# Mutating a nanobody against the UPF0235 protein DCY98_01505

The nanobody covered a patch of β-strands and adjoining loops on DCY98_01505, a UPF0235 protein from unclassified Nitrospinota. This surface mixed aliphatic side chains with lysines and other polar residues. All structures and binding outcomes here were computed, and none came from an assay.

Target sequence: MVLNLKEDKNGVVFTVKVQPRSSKNEICGIYGDAVKIKLTSPPVEGEANESLINFLSKSLNICKGQIEIIGGHKSKNKLIKMRGVKRERIEECLKQ

Starting nanobody: EVQLVESGGGLVQAGGSLRLSCVASGIDIGESLLAWYRQPPGNERDWVATIVGSEKYYADSVKGRFTVSRDNAKNTLYLQMNSLEPEDTATYYCWDDDNQIWGQGTLVTVSS

Predicted starting complex, target first:
């Protein structure tokens, strides 16, 4: 399966599938056309979204302001935009 | 001045179709990240669809019924809405993420 990642002039866009109520925050790899991410947060929209942004900020060592949920705010399948990030950085994180 | 102007909203029966347009002026939308959002009466603005390059993304509630597209020659973003349901009643807005601007909105009312 290949990650459906689009690089535009301002950063990268890709889909995340969130699994809430997990034992730890974790990038699980590519599932279908998305990055699967486990979060400890409950499946409450605001808490899950905030937890996701915090986790991605720490995992990629970028500011929270570079990360935006641009779609799927109420869904486990969320569309993410990251500014100032290149495709290679995301792909490197996934290969770990 | 940069503007997005939506059109194509109106009253339609459940099961019907509408095509919304969003014409951009003062910018070239060619490779912009563009999106449709909607705000149901008395509710928050919800994401509907996004197009970036050739990639299209949809909210679960509209997947299979709505199609986002763009015509770069006309500098226009479209939303084709099929199999409309009363729950699709909302003001629809276009959004250009690169320029961080909203359109004025166009009202869609779906009657049962």
């Amino acid at each position: 399966m290949v990650l459906n990642l689009k690089e535009d002039k301002n950063g990268v866009v890709f889909t995340v599938k969130v699994q809430p109520r997990s034992s730890k925050n974790e990038i699980c790899g590519i599932y279908g056309d998305a990055v699967k991410i486990k979060l400890t947060s409950p499946p409450v929209e605001g808490e899950a979204n905030e937890s996701l942004i915090n986790f991605l900020s720490k995992s990629l060592n970028i500011c929270k302001g570079q990360i935006e949920i641009i779609g799927g705010h109420k869904s486990k399948n969320k569309l993410i935009k990251m500014r100032g990030v290149k495709r290679e950085r995301i792909e490197e994180c996934l290969k770990q | 001045e940069v503007q997005l102007v939506e059109s194509g909203g109106g009253l339609v029966q459940a099961g019907g179709s509408l095509r919304l347009s969003c014409v951009a002026s003062g910018i070239d939308i060619g490779e912009s990240l563009l999106a449709w959002y909607r705000q149901p009466p008395g509710n928050e603005r919800d994401w509907v669809a996004t197009i970036v390059g050739s990639e299209k993304y949809y909210a679960d509630s509209v997947k299979g019924r709505f199609t986002v597209s763009r015509d770069n020659a006309k500098n226009t973003l479209y939303l084709q809405m099929n199999s409309l349901e009363p729950e699709d009643t909302a003001t629809y807005y276009c959004w250009d993420d690169d320029n961080q601007i909203w359109g004025q909105g166009t009202l869609v009312t779906v009657s049962s």

Residues are numbered sequentially along each chain, not by an antibody scheme. At the start, the binder's framework residues Y37 and W47 hydrogen-bonded to the backbone of target I70. CDR2 lay against target N4, K6 and L79, while CDR3 formed salt bridges with target K9 and K81. Each design mutated the best binder so far, called the parent sequence.

Design 1. Y57T+D97A produced looser predicted binding than the starting sequence. Binder Y57 had rested on target L79, and binder D97 had paired with target K81. Smaller side chains could have sacrificed either contact, but the variant could not be placed reliably, and it was dropped.

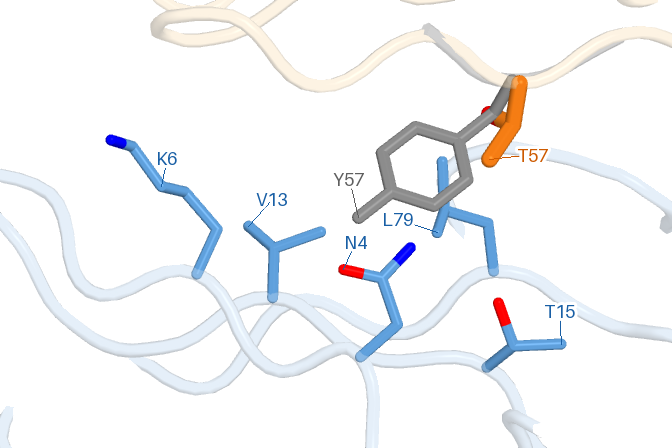
Y57T is laid onto the parent's pose, with the old side chain gray, the new one orange, and target residues including V13 and L79 blue. The close-ups each come from a single predicted structure, whose polar contacts are dashed; only those that persist from model to model count as bonds in the text.

Design 2. For the Y57P variant, binding was expected to be weaker than the parent's. No dependable complex emerged. Proline removed the aromatic ring that had met target L79 and also restricts the backbone, so either change may have mattered.

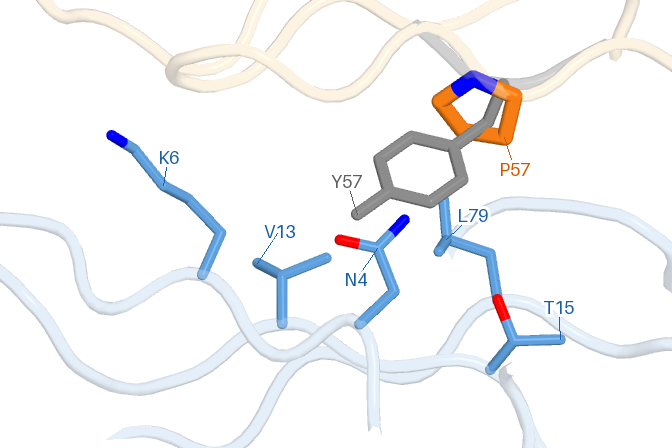
Y57P is overlaid on the parent's pose near target N4, V13 and L79.

Design 3. E55N improved predicted binding. Like the glutamate, binder N55 hydrogen-bonded to target N4 and lay against K6, but it added a hydrogen bond to the backbone of target L5. Unlike a carboxylate, an amide can donate hydrogen bonds, which probably suited this exposed backbone. Elsewhere, binder E44 gained a salt bridge to target K74, binder W47 reached target L79, and the backbone of binder K56 bonded to target N4. This became the parent sequence.

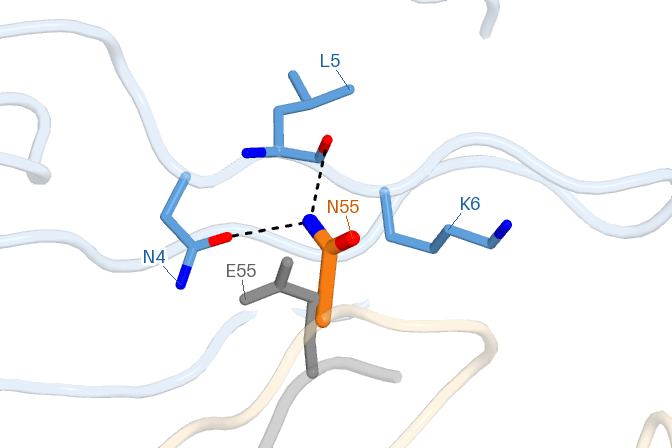
E55N is shown beside target N4, L5 and K6.

Design 4. Once V52L+K56T+D97Y was introduced, the nanobody became a much weaker binder in the predictions. The original binder residues had contacted target K6, N4 and K81, respectively. Without a trustworthy structure, the loss could not be assigned to any one mutation.

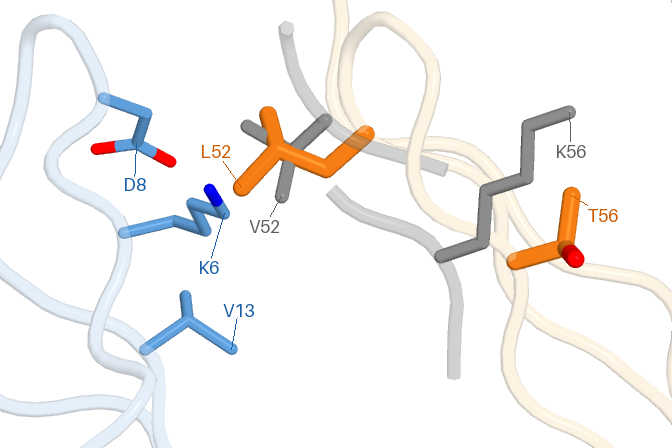
V52L+K56T is shown with target K6, D8 and V13.

Design 5. Y57F+D97Y produced far looser computed binding than the parent sequence. In this parent, binder Y57 touched target N4, V13 and L79 and hydrogen-bonded to the backbones of N4 and V13. The mutations removed its hydroxyl and the charge that paired with target K81, although the resulting arrangement was uncertain.

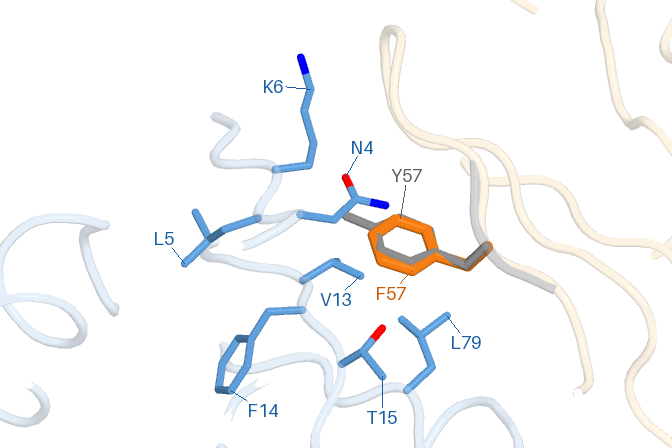
Y57F is superimposed on the parent's pose among target N4, V13 and L79.

Design 6. For V52L+Y57F, binding was expected to be much weaker than the parent's. Leucine enlarged the side chain next to target K6, while phenylalanine lacked the hydroxyl near target N4 and V13. No reliable complex showed how either was accommodated.

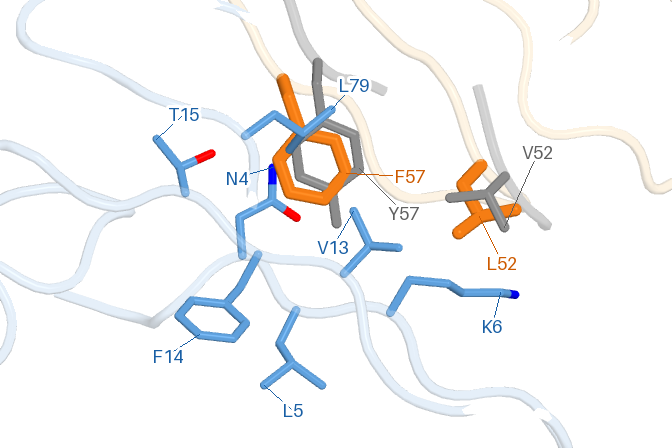
V52L+Y57F appears with target N4, K6, V13 and L79.

Design 7. E31G+S32R+N55E greatly weakened predicted binding. Binder E31 and S32 had made no lasting target contact, whereas N55E reversed the gain of design 3. Losing the bond to the backbone of target L5 was therefore a plausible cause, though the variant's placement was unresolved.

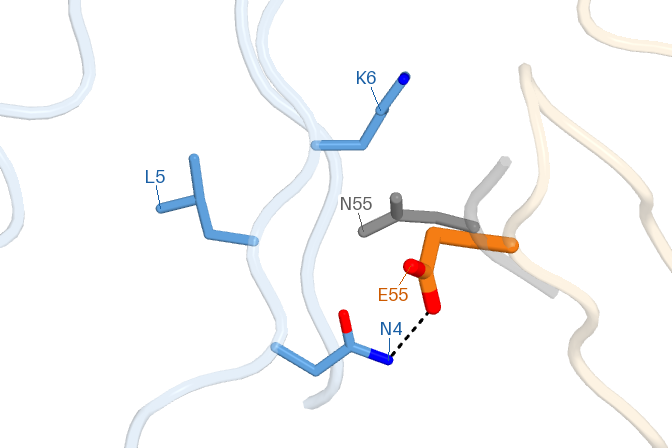
N55E appears next to target N4, L5 and K6.

Design 8. With Y57E, the nanobody became a far weaker binder in the model. Its position on the target was unclear, but a flexible, charged side chain was probably a poor substitute for a ring covering the nonpolar target residues V13 and L79.

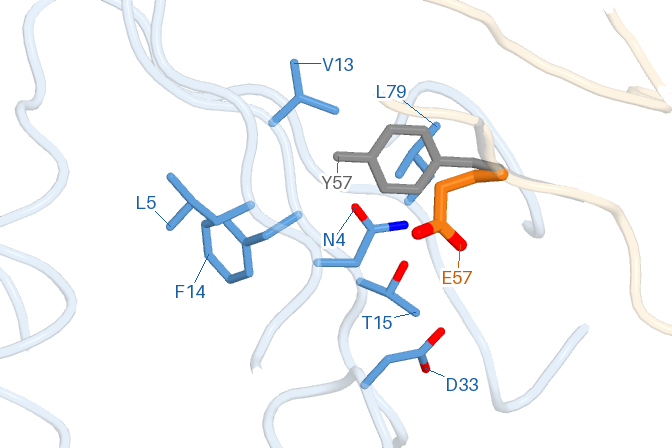
Y57E is laid onto the parent's pose near target N4, V13 and L79.

Design 9. Y57F alone produced much looser predicted binding than the parent sequence. Only the hydroxyl was removed, suggesting that this parent relied on tyrosine's hydrogen bonding to the target backbone, though no credible structure confirmed it. This mutation could have been enough to explain designs 5 and 6.

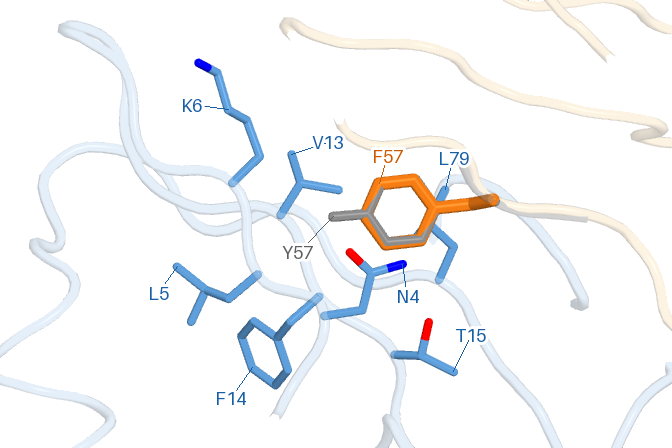
Y57F is shown among target N4, K6, V13 and L79.

Design 10. For D28T+V52L, binding was expected to be far stronger than the parent's. Binder L52 kept valine's contact with target K6 and extended to target V13, while binder position 28 had no persistent contact before or after. Added nonpolar packing was the visible explanation, but V52L was never tested alone and had appeared in the losing designs 4 and 6. Both mutations were carried forward.

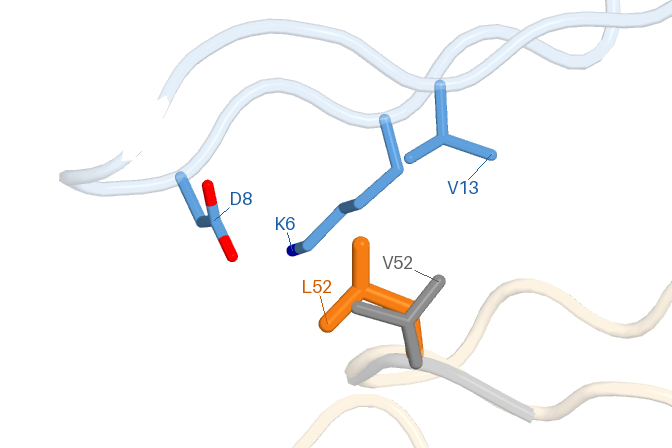
V52L is shown beside target K6, D8 and V13.

Design 11. T50M+N55Q+K56Y sharply weakened computed binding. Binder T50 had touched target L79, and binder N55 and K56 had held the target stretch from N4 to K6. All the replacements were larger, so crowding was possible, but no settled pose was available to check.

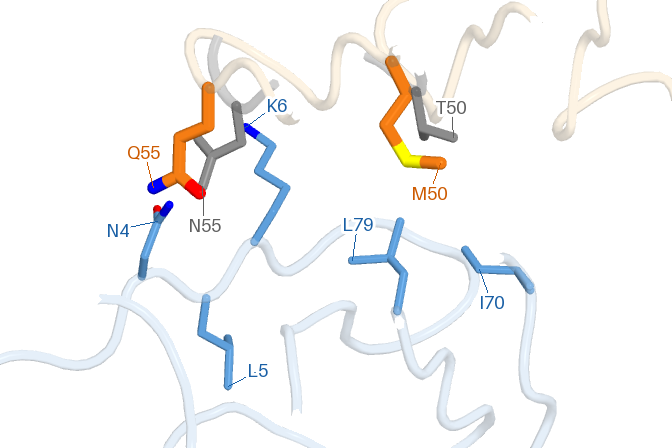
T50M+N55Q appears with target N4, L5, K6, I70 and L79.

Design 12. Once K56T+Y57F was introduced, the nanobody was predicted to be a much weaker binder. Binder T56 retained the backbone hydrogen bond to target N4. Binder F57 still covered target N4, V13 and L79 but lost tyrosine's bonds to the target backbone, the likelier cause given design 9.

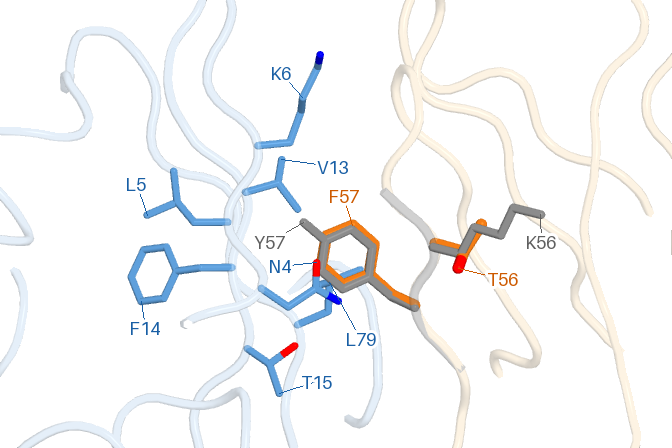
K56T+Y57F is shown with target N4, V13 and L79.

Design 13. L52A+N55R+D98S produced far looser modelled binding than the parent sequence. Binder A52 no longer reached target V13, and binder S98 lost aspartate's salt bridge to target K9. Binder R55 preserved the hydrogen bonds to target N4 and L5 but brought a positive charge near target R87. Any of these may have outweighed a salt bridge gained between binder D46 and target K74.

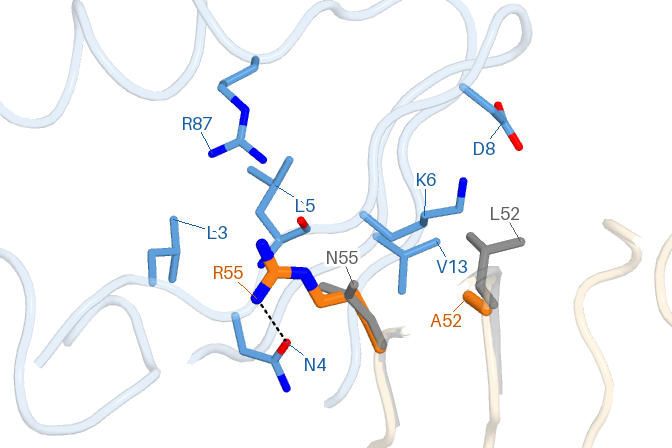
L52A+N55R appears among target N4, L5, K6, V13 and R87.

Design 14. For N55E+K56T+Y57F, binding was expected to be much weaker than the parent's. No reliable pose was found. The binder had lost both the amide and the hydroxyl that faced the target backbone around N4, L5 and V13, which probably left CDR2 poorly anchored.

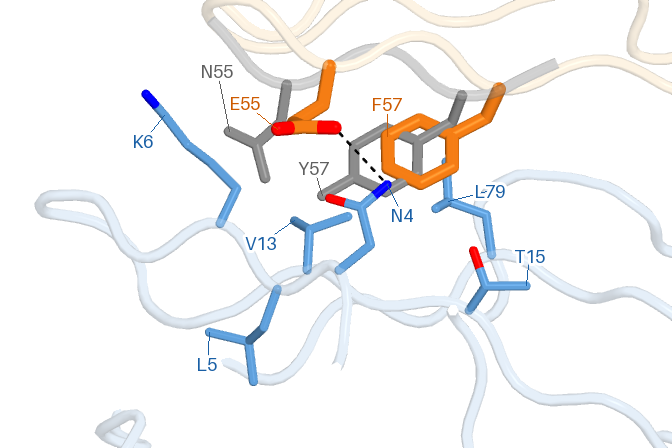
N55E+Y57F is shown near target N4, L5, V13 and L79.

Design 15. S32R+Y57F+D97Y improved predicted binding. Binder Y97 traded the salt bridge with target K81 for packing against target E68, I70 and K81 and a hydrogen bond to E68. Binder F57 again kept its packing without hydrogen bonds, and binder R32, like the serine, had no stable contact. Binder D46 and D60 gained salt bridges to target K74 and K17, respectively, with D60 releasing target S75, and the backbone of binder Y58 bonded to target N77. These gains may have offset the missing hydroxyl. Yet Y57F+D97Y had fared badly in design 5, so the result apparently depended on S32R, the inherited D28T+V52L, or both. All three mutations entered the parent sequence.

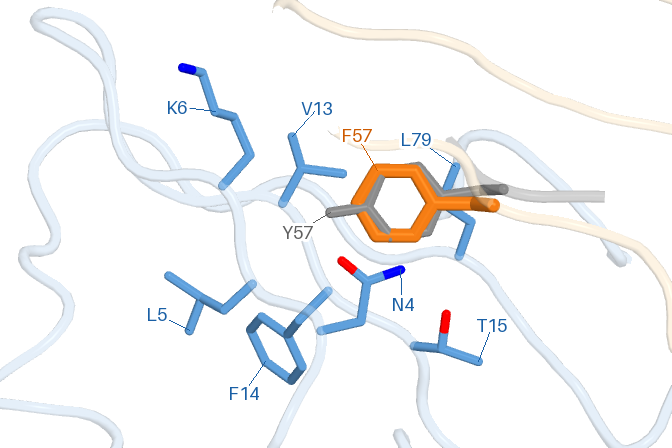
Y57F appears beside target N4, V13 and L79.

Design 16. With F57W+Q100K, the nanobody became a tighter binder in the predictions. Binder W57 covered target N4, V13 and L79, added K6, and restored a hydrogen bond to the backbone of target N4. Tryptophan offers a broad ring and a donor together, making it the likelier contributor, since binder position 100 made no regular contact either way. Meanwhile, binder L33 reached target K81, and binder Y97 moved its hydrogen bond from target E68 to the I70 backbone. The recent links from binder Y58 and D60 to target N77 and K17 disappeared. Both mutations were kept.

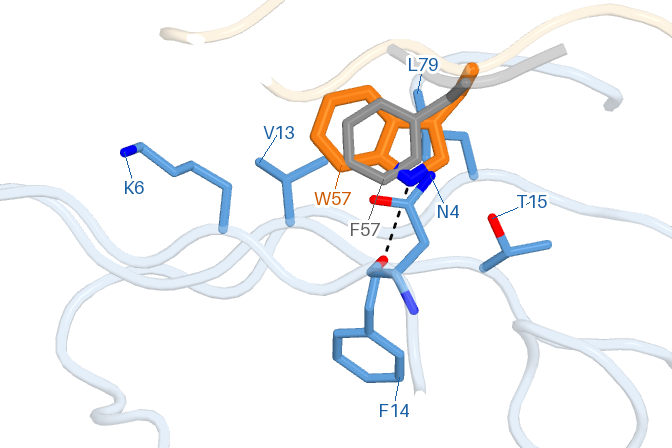
F57W is shown among target N4, K6, V13 and L79.

Design 17. N55T+Y97M produced much looser predicted binding than the parent sequence. Binder T55 still touched target K6, and binder M97 still touched target I70, but the hydrogen bonds from these positions to target N4, L5 and I70 were gone. Packing alone seemed insufficient at one or both sites.

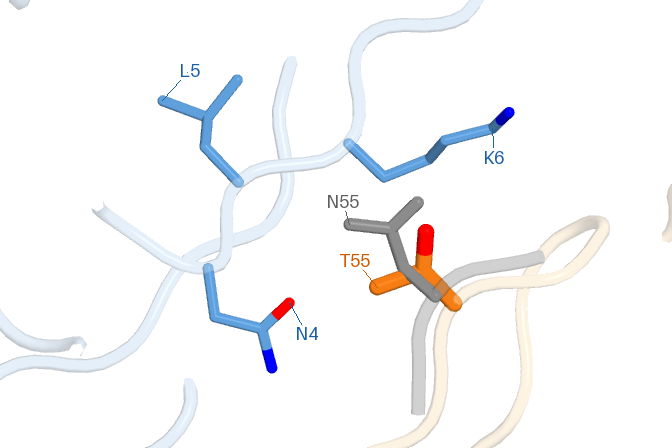
N55T appears beside target N4, L5 and K6.

Design 18. For K56T+Y97R, binding was expected to be weaker than the parent's. Binder T56 kept its backbone bond to target N4. Binder R97 formed a salt bridge with target E68 and leaned on target K81, but gave up tyrosine's hold on target I70. Binder L33 also lost target K81, and binder N55 lost its bond to target L5. The new charge pair apparently did not repay these losses.

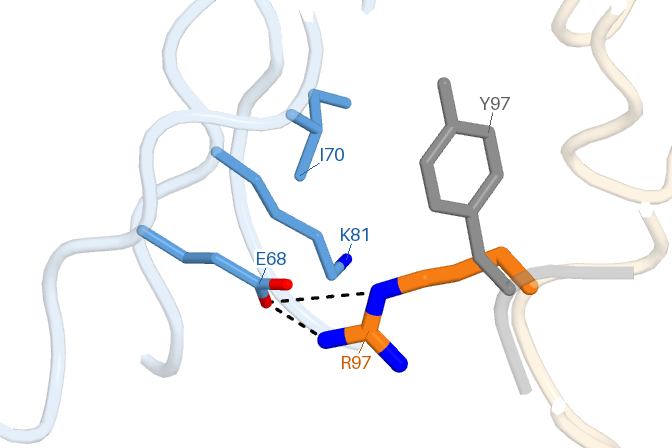
Y97R is shown with target E68, I70 and K81.

The best sequence overall was design 16, which carried D28T+S32R+V52L+E55N+Y57W+D97Y+Q100K and was predicted to bind far more tightly than the starting nanobody.

Final nanobody: EVQLVESGGGLVQAGGSLRLSCVASGITIGERLLAWYRQPPGNERDWVATILGSNKWYADSVKGRFTVSRDNAKNTLYLQMNSLEPEDTATYYCWDYDNKIWGQGTLVTVSS

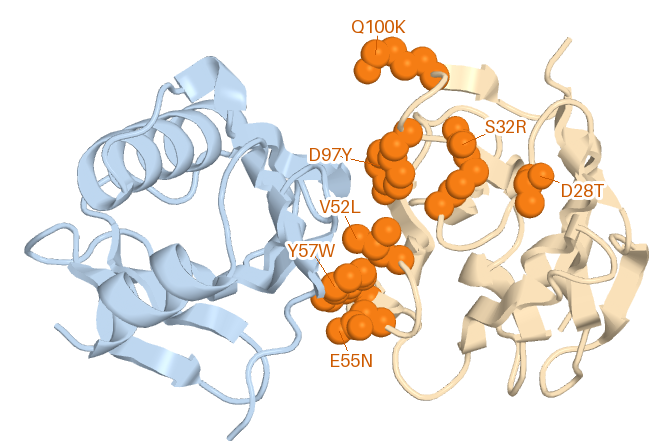
The final complex shows the target in pale blue and the binder in pale orange, with side chains that differ from the start as orange spheres.

Against this target, the predictions favored side chains that combined packing with hydrogen bonds to exposed backbone. In CDR2, binder position 57 did best with an aromatic ring over target V13 and L79, preferably one bearing a donor, as tryptophan does. Binder position 55 favored asparagine's small neutral amide beside target N4 and L5, and leucine at binder position 52 was long enough to reach target V13. In CDR3, the best designs placed tyrosine at position 97 against target I70. Around these, binder L33, Y37, W47 and T50 held the target surface near I70 and L79, while binder E44 and D46 paired with target K74, although none of these was tested individually.

The predictions disfavored threonine, proline or glutamate at binder position 57, and phenylalanine there succeeded in only one combination. Designs also lost ground when they replaced binder N55, shrank L52, or exchanged Y97 for methionine or arginine. Most of those mutations came with others, so they are best treated as warnings that depend on the surrounding sequence.